A nanobody against a Promicromonosporaceae Hpt domain

An aspartate on one helix of the target, an Hpt domain-containing protein from Promicromonosporaceae, lay where the nanobody's CDR2 and CDR3 loops met. Around it spread a helical surface rich in acidic side chains, with nonpolar patches between them.

The target sequence was: MTPRMTPGLTPGMAVAWQSLVDDLDGDRAAVAGFAGSWAGLLPHRTGMLIEALGHADADAARDVLLTLTCTADMLGVDRLADAASRGLDALEDEGVDGARKHVEHIADEARTAAIHVAGALAQESWSNR

The starting nanobody sequence was: QVQLVESGGGLVQAGGSLKVSCAASGRTFSRADLAWFRQAPGKEREFVSGISLSGRTNYADSVKGRFTISRDNTKNTVSLQMDSLKPEDTAVYYCAAARRYRGLATDPEDYDYWGQGTQVTVSS

Predicted complex (target, then binder):
């Protein structure tokens, strides 16, 4: 087998996930469940962004980009949070046409984020039943 | 663009508490990583504490457990509660904001906007 080696829990994710565990009185399963559900929605959220921008719906695009930025930050998925934030800045500064320039990069980072989350959840310390 | 104005600070005896606050103007506050840095005379500006868009926080080891950062997006403020103050905490405290997401960066070079600073002096 010649898989593309995928790092699991990144340093940013490790810090953020532990902080969430601490906030939830040690409930690691809840954090793992949230992260898994979040990652599973990434294709749908990316599709929503593409659709909103295709219809020049700036309000819908803004909502998706803000959601991606905030939730990725919450989970310490820093590359996706950065990409979505740049898309949001472009939307505000240059409108829909500006945001469209960021769609491919955001989609790539969302796919990478899902891979990192899957890898992290496969690790013994974060295995969910 | 973005203006950051610190307030609070002052003079306190060792063991005491102070709160410094930073009021931000402009649209980037609610989406920016925000941080406090400090600079003592003759020393380099050093990271104290940061807070991300979603409310994640980090702290320099020297202040962890004693300082608490918070943000209020409805009032566009970030605050630093400083308890159990030591003479070594004496410095000018600076509020900083990044224009872009930085993931709780601790390097001053990652921050784009800075306040003018507020003096905190802790007497021995």
């Amino acid at each position: 087998m010649t898989p593309r080696m995928t790092p699991g829990l990144t340093p940013g994710m490790a810090v953020a996930w532990q902080s969430l565990v601490d906030d939830l009185d040690g409930d690691r399963a809840a954090v793992a469940g949230f992260a898994g559900s979040w990652a599973g929605l990434l294709p749908h959220r990316t599709g929503m962004l593409i659709e909103a921008l295709g219809h020049a719906d700036a309000d819908a695009a803004r909502d998706v980009l803000l959601t991606l930025t905030c939730t990725a930050d919450m989970l310490g998925v820093d590359r996706l949070a950065d990409a979505a934030s740049r898309g949001l800045d472009a939307l505000e500064d240059e409108g829909v046409d500006g945001a469209r320039k960021h769609v491919e990069h955001i989609a790539d980072e969302a796919r990478t984020a899902a891979i990192h989350v899957a890898g992290a959840l496969a690790q013994e310390s974060w295995s969910n039943r | 663009q973005v203006q950051l104005v610190e307030s609070g600070g002052g003079l306190v005896q060792a063991g005491g508490s102070l709160k410094v606050s930073c009021a931000a103007s402009g649209r980037t506050f609610s989406r920016a990583d925000l941080a406090w840095f400090r600079q003592a005379p003759g020393k380099e500006r050093e990271f104290v504490s940061g807070i991300s868009l979603s409310g994640r926080t980090n702290y320099a080891d020297s202040v962890k457990g004693r300082f608490t950062i918070s943000r209020d997006n409805t009032k566009n403020t970030v605050s630093l509660q400083m308890d159990s103050l030591k003479p070594e905490d004496t410095a000018v405290y600076y509020c900083a904001a990044a224009r872009r997401y930085r993931g709780l960066a601790t390097d001053p070079e990652d921050y784009d906007y800075w306040g003018q600073g507020t003096q905190v002096t802790v007497s021995s």

All structures and binding effects here were model predictions, and experiments might show something different. Numbering runs sequentially along each chain and follows no antibody scheme.

That aspartate was target D73. At the start it accepted hydrogen bonds from binder S52, S54 and Y101, formed a salt bridge with binder R56, and sat near the like charge of binder D33. In CDR1, R27 and R31 reached an acidic stretch formed by target D89, E92 and D93. Each candidate carried swaps in the binder and was compared with the parent sequence, meaning the best design up to that point.

The first candidate combined R27→K in CDR1 with Y101→R in CDR3. R27 had formed salt bridges with target E92 and D93, while Y101 had hydrogen-bonded to target D73 and D78 and rested against A81 and D82. With these swaps, predicted binding to the target dropped. The complex could not be modelled reliably, so the new contacts were unknown. A positive charge may have been a poor substitute for an aromatic ring, even among aspartates, though the lysine could also have been responsible.

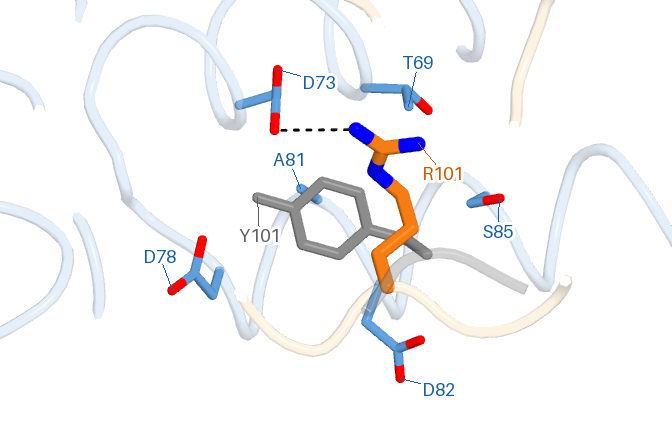
The Y101→R swap is shown near target D73, D78, A81 and D82, with the old side chain in gray, the new one in orange and target residues in blue. Each close-up shows one of several predicted models, with close polar atoms joined by dashes; the text counts only contacts that most of the models share.

The next candidate paired S52→G with R56→Y, both in CDR2. S52 had hydrogen-bonded to target D73. R56 had lain against target A16 and M74, formed salt bridges with D73 and D78, and hydrogen-bonded to the D73 backbone. Predicted affinity diminished sharply versus the parent sequence, and no dependable structure emerged. Removing both a hydroxyl and a positive charge from beside D73 was a plausible cause.

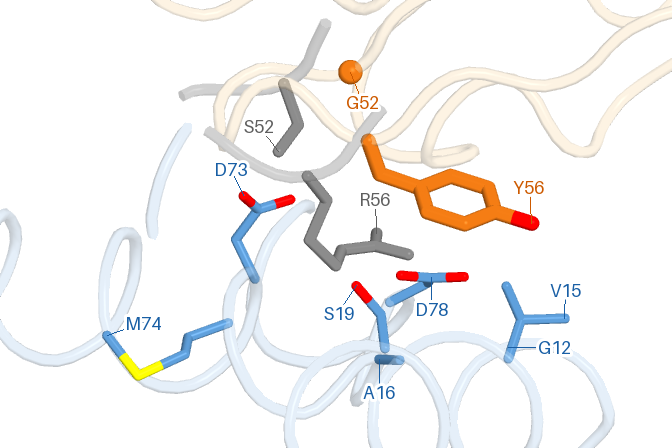
The R56→Y and S52→G swaps are shown with target A16, D73, M74 and D78.

Another candidate joined S52→K to R100→W. S52 had bonded to target D73, and R100 in CDR3 had leaned against the similarly charged target R86. Per the model, the pair probably impaired recognition of the target. The binder's placement was uncertain. Any relief of charge repulsion was apparently outweighed, perhaps because lysine was too long for the serine's place or because tryptophan fitted poorly.

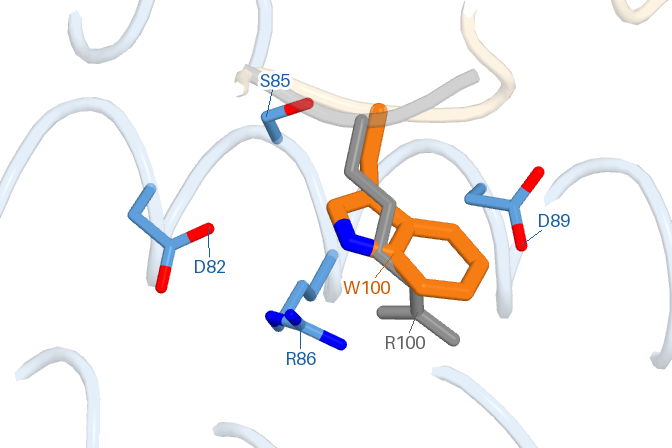
The R100→W swap is shown beside target D82, S85, R86 and D89.

L53→I and R56→H came together in CDR2. L53 had touched target T69 and C70, and R56 had paired with target D73 and D78. Introducing these swaps into the binder decreased its computed affinity for the target. No trustworthy contacts could be read. Histidine, shorter than arginine and mostly neutral, would be unlikely to keep the salt bridges, although this candidate did not separate the two swaps.

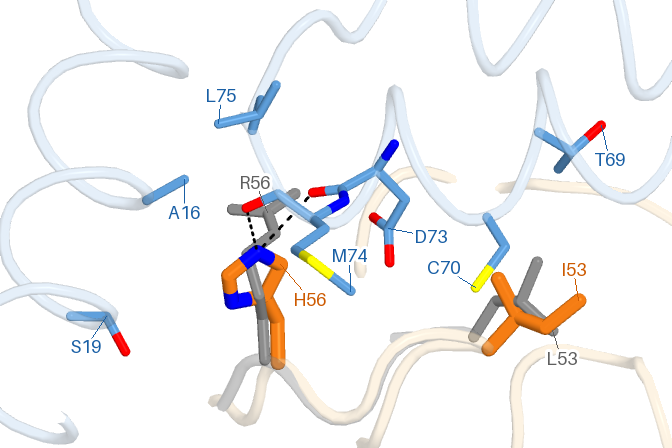
The R56→H and L53→I swaps are shown with target A16, T69, C70, D73 and M74.

S54→W in CDR2 was then combined with G103→K in CDR3. S54 had hydrogen-bonded to target D73 through both backbone and side chain and had touched M74, whereas G103 had only grazed target D78. When these swaps were tried, binding dropped, per the model. The geometry was unresolved, but both swaps put large side chains in place of very small residues, so crowding was possible at either position.

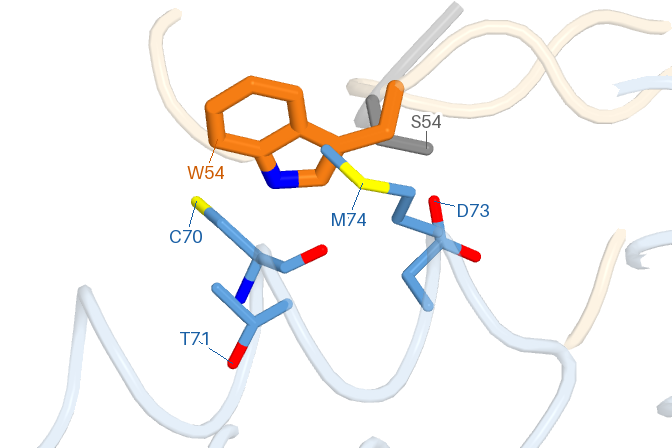
The S54→W swap is shown near target C70, T71, D73 and M74.

G103→L was tested alone, at the glycine that had brushed target D78. Modelled affinity diminished relative to the parent sequence. There was no reliable structure, and so faint an original contact did not explain the result. Glycine may have allowed a loop shape that a residue with a side chain could not easily adopt.

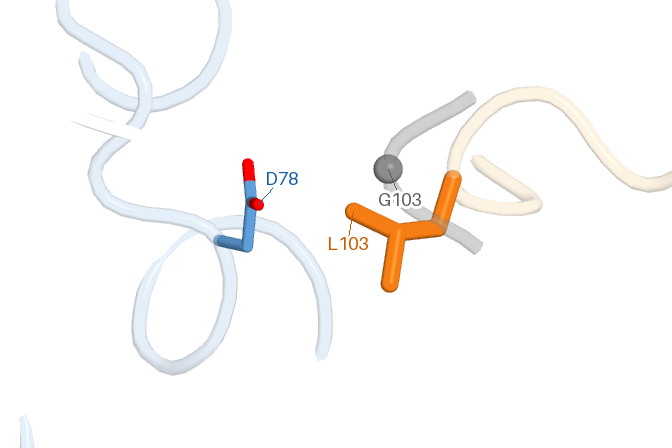
The G103→L swap is shown beside target D78.

The single swap S52→D replaced the hydroxyl that had bonded to target D73. Per the model, it probably weakened recognition of the target. Although the arrangement of the complex remained uncertain, chemistry suggested a reason: a hydrogen-bond donor had become a carboxylate, which would repel the target's carboxylate.

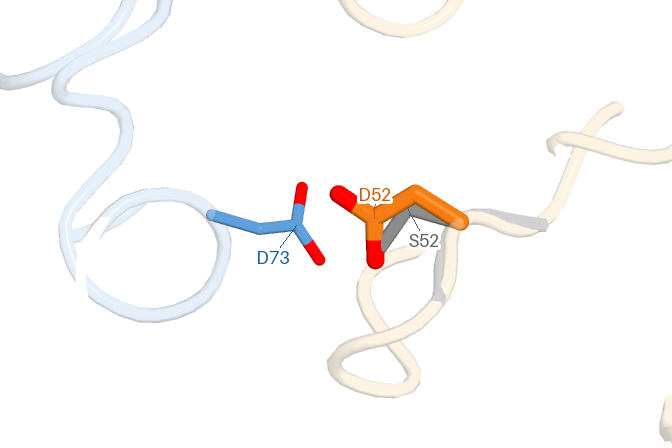
The S52→D variant is laid onto the parent's pose beside target D73.

L53→A shortened the side chain that had rested on target T69 and C70. Introducing it decreased the binder's predicted affinity. The new contacts could not be established, but alanine's methyl group probably covered less of this patch of helix than leucine had.

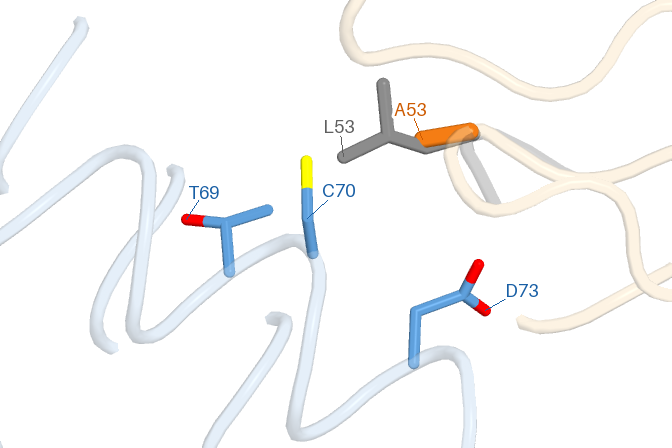
The L53→A swap is shown with target T69, C70 and D73.

R56→N changed only the arginine that had spanned target A16, M74, D73 and D78. With asparagine there, computed binding fell, and the model settled on no clear binding mode. Asparagine can form hydrogen bonds, so the result suggested that arginine's charge, its reach or both mattered.

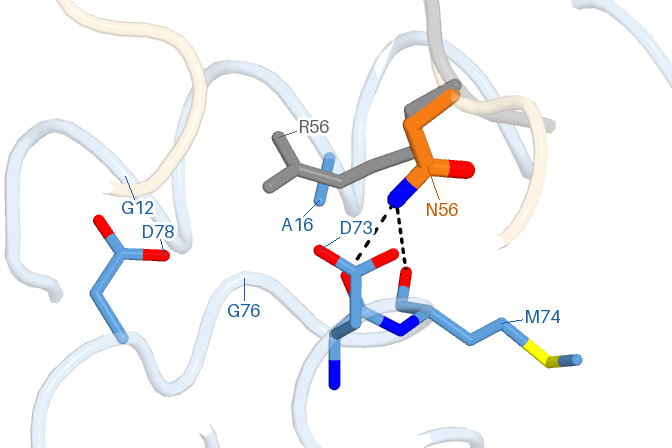
The R56→N swap is shown with target A16, D73, M74 and D78.

The following candidate carried R27→K and R56→L. Both arginines had made salt bridges, R27 with target E92 and D93 and R56 with target D73 and D78. Expected affinity was greatly diminished versus the parent sequence. No firm structure was available. Leucine could offer nonpolar contact but no charge, while lysine kept the charge without arginine's broad hydrogen-bonding head, so both may have contributed.

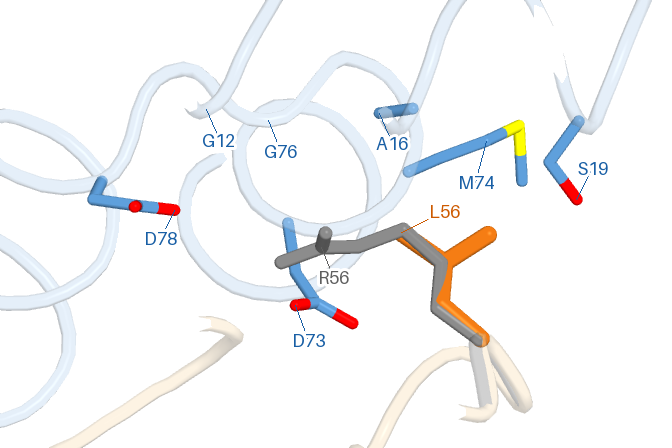
The variant carrying R56→L is laid onto the parent's pose near target A16, D73, M74 and D78.

R31→W in CDR1 was paired with R100→V in CDR3. R31 had lain along target L66 and L88 and formed salt bridges with D89 and E92, and R100 had touched target R86. Per the model, these swaps probably impaired recognition severely. The binder could not be placed with confidence. Giving up two positive charges against an acidic surface was a possible cause, with neither swap singled out.

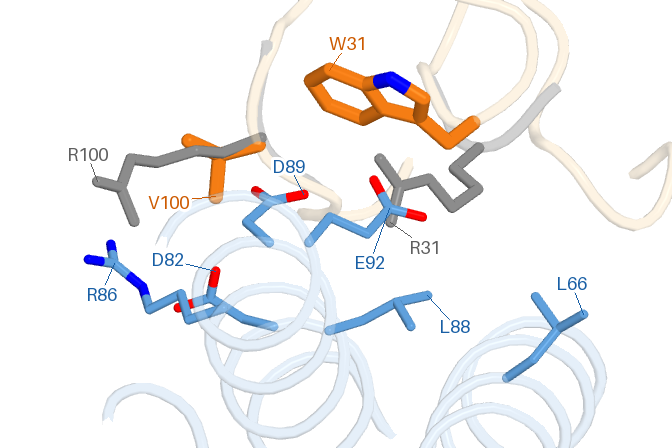
The variant with R31→W and R100→V is laid onto the parent's pose near target L66, R86, L88, D89 and E92.

S30→D in CDR1 came with L53→I in CDR2. S30 had made no consistent contact with the target, and L53 had touched target T69 and C70. Introducing the pair increased the binder's predicted affinity. D30 likewise had no lasting partner, I53 lay against target T69 and D73, and binder S54 gained contact with target C70. Isoleucine's branching may have seated CDR2 more snugly, though an indirect effect of D30 could not be excluded. In hindsight, histidine looked the likelier liability in the earlier pairing of L53→I with R56→H. Both S30→D and L53→I were carried into the new parent sequence.

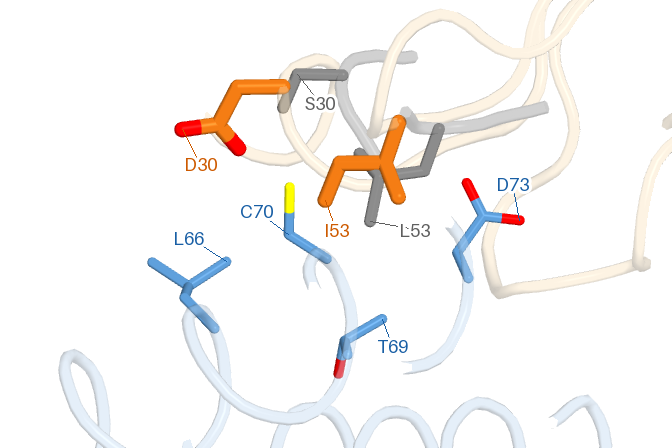
The L53→I and S30→D swaps are shown with target L66, T69, C70 and D73.

I53→F put an aromatic ring where isoleucine had met target T69 and D73. When it was tried, binding dropped steeply, per the model, and no credible placement was found. Taken with the alanine result, this suggested a space suited to a medium aliphatic side chain, which phenylalanine probably overfilled.

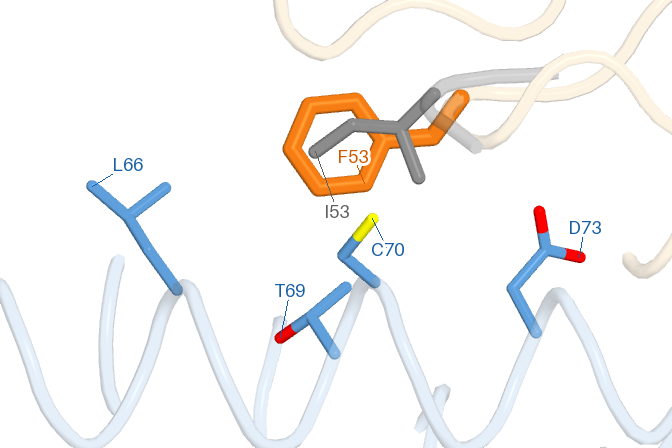
The I53→F swap is shown with target L66, T69, C70 and D73.

Y101→W enlarged an aromatic side chain in CDR3. In the parent sequence, Y101 had rested on target D73, D78, A81 and D82, hydrogen-bonded to D73 and D78, and bonded through its backbone to target S85. Predicted affinity improved greatly over the parent sequence. W101 kept that packing and a hydrogen bond to D73 and also reached target T69, while the hydrogen bonds to D78 and S85 disappeared. Next door, binder R100 gained a salt bridge with target D82. The indole probably suited this spot because it covered more surface while still offering a hydrogen-bond donor. The swap became part of the parent sequence.

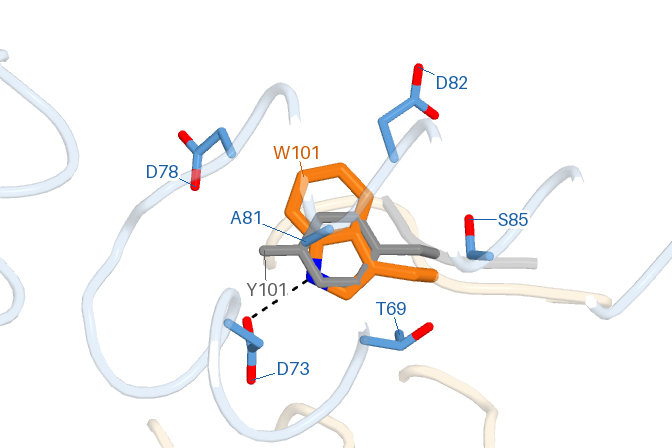
The Y101→W swap is shown among target T69, D73, D78, A81, D82 and S85.

S52→N placed an amide where serine had hydrogen-bonded to target D73. Per the model, this probably impaired recognition of the target. N52 still bonded to D73, but the salt bridge between binder R100 and target D82 was lost. The larger side chain may have shifted the binder, so that keeping the local bond was not enough.

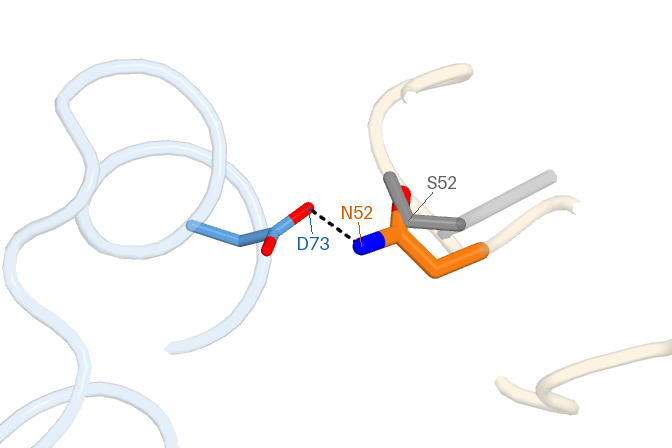
The S52→N swap is shown beside target D73.

S52→N was also combined with S54→G. Both serines had hydrogen-bonded to target D73, and S54 had nestled against target C70, D73 and M74. Introducing the two swaps decreased computed affinity by a large margin. N52 kept its bond, but G54 lost the serine's hydrogen bonds and merely skimmed its former neighbours. Binder R56 lost contact with target A16, while the W101 backbone gained a bond to target S85. Since the fall exceeded that for S52→N alone, the S54 contacts probably mattered in their own right.

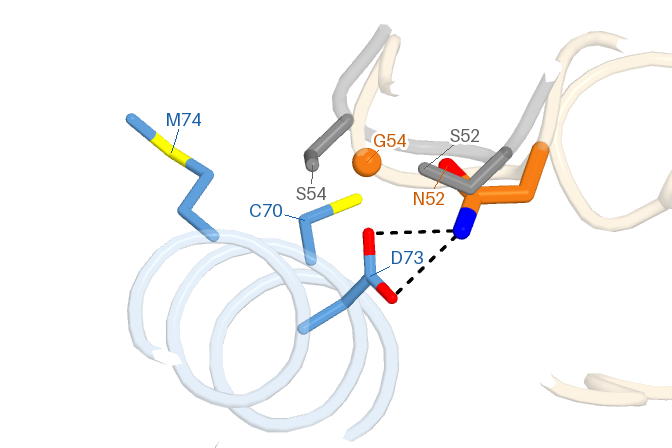
The S54→G and S52→N swaps are shown with target C70, D73 and M74.

S54→W was tested on its own, replacing the serine that had touched target C70 and M74 and hydrogen-bonded to D73. With this swap, modelled binding dropped. W54 kept the packing and the backbone bond but lost the side-chain bond to D73. Binder R56 gained a salt bridge with target D78 and lost contact with A16, binder R100 now touched and hydrogen-bonded to target S85, and binder I53 parted from target T69. The gains apparently did not make up for the missing hydroxyl and the disturbed fit of CDR2.

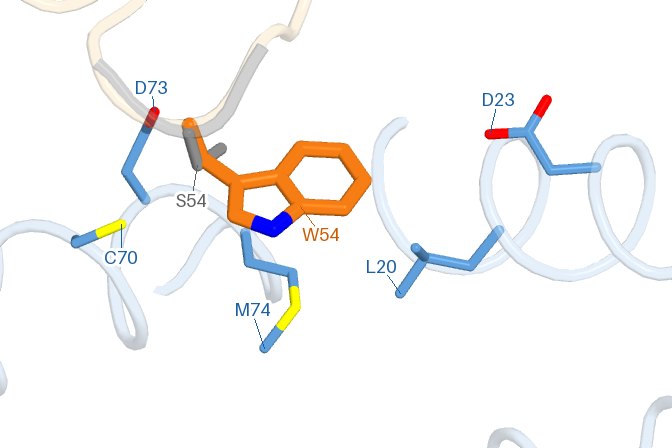
The S54→W swap is shown with target L20, D23, C70, D73 and M74.

The best design overall carried S30→D, L53→I and Y101→W. It was predicted to bind far better than the starting nanobody, although its modelled interface was only moderately confident.

Its sequence was: QVQLVESGGGLVQAGGSLKVSCAASGRTFDRADLAWFRQAPGKEREFVSGISISGRTNYADSVKGRFTISRDNTKNTVSLQMDSLKPEDTAVYYCAAARRWRGLATDPEDYDYWGQGTQVTVSS

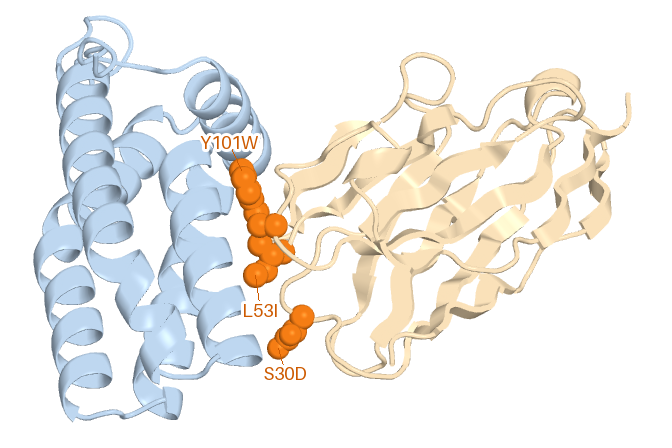
The whole final complex is shown with the target in pale blue, the binder in pale orange and the side chains from S30→D, L53→I and Y101→W as orange spheres.

The predictions favored a binder that surrounded target D73 with well-fitted hydrogen-bond donors. In CDR2 this meant small serines at 52 and 54 and a long, positive arginine at 56, which also lay against target A16 and M74. Position 53 favored a medium aliphatic side chain against target T69 and C70, with isoleucine doing best in the company of binder D30. In CDR3, tryptophan at 101 gave the clearest single gain, combining broad packing with a bond to D73. The best design also kept arginines at 27 and 31 facing the acidic stretch around target E92, and at 100 facing target D82, although none of these was swapped alone. The predictions disfavored an acid or a larger side chain at 52, alanine or phenylalanine at 53, loss of the hydroxyl at 54, loss of the arginine at 56, and bulk in place of glycine at 103.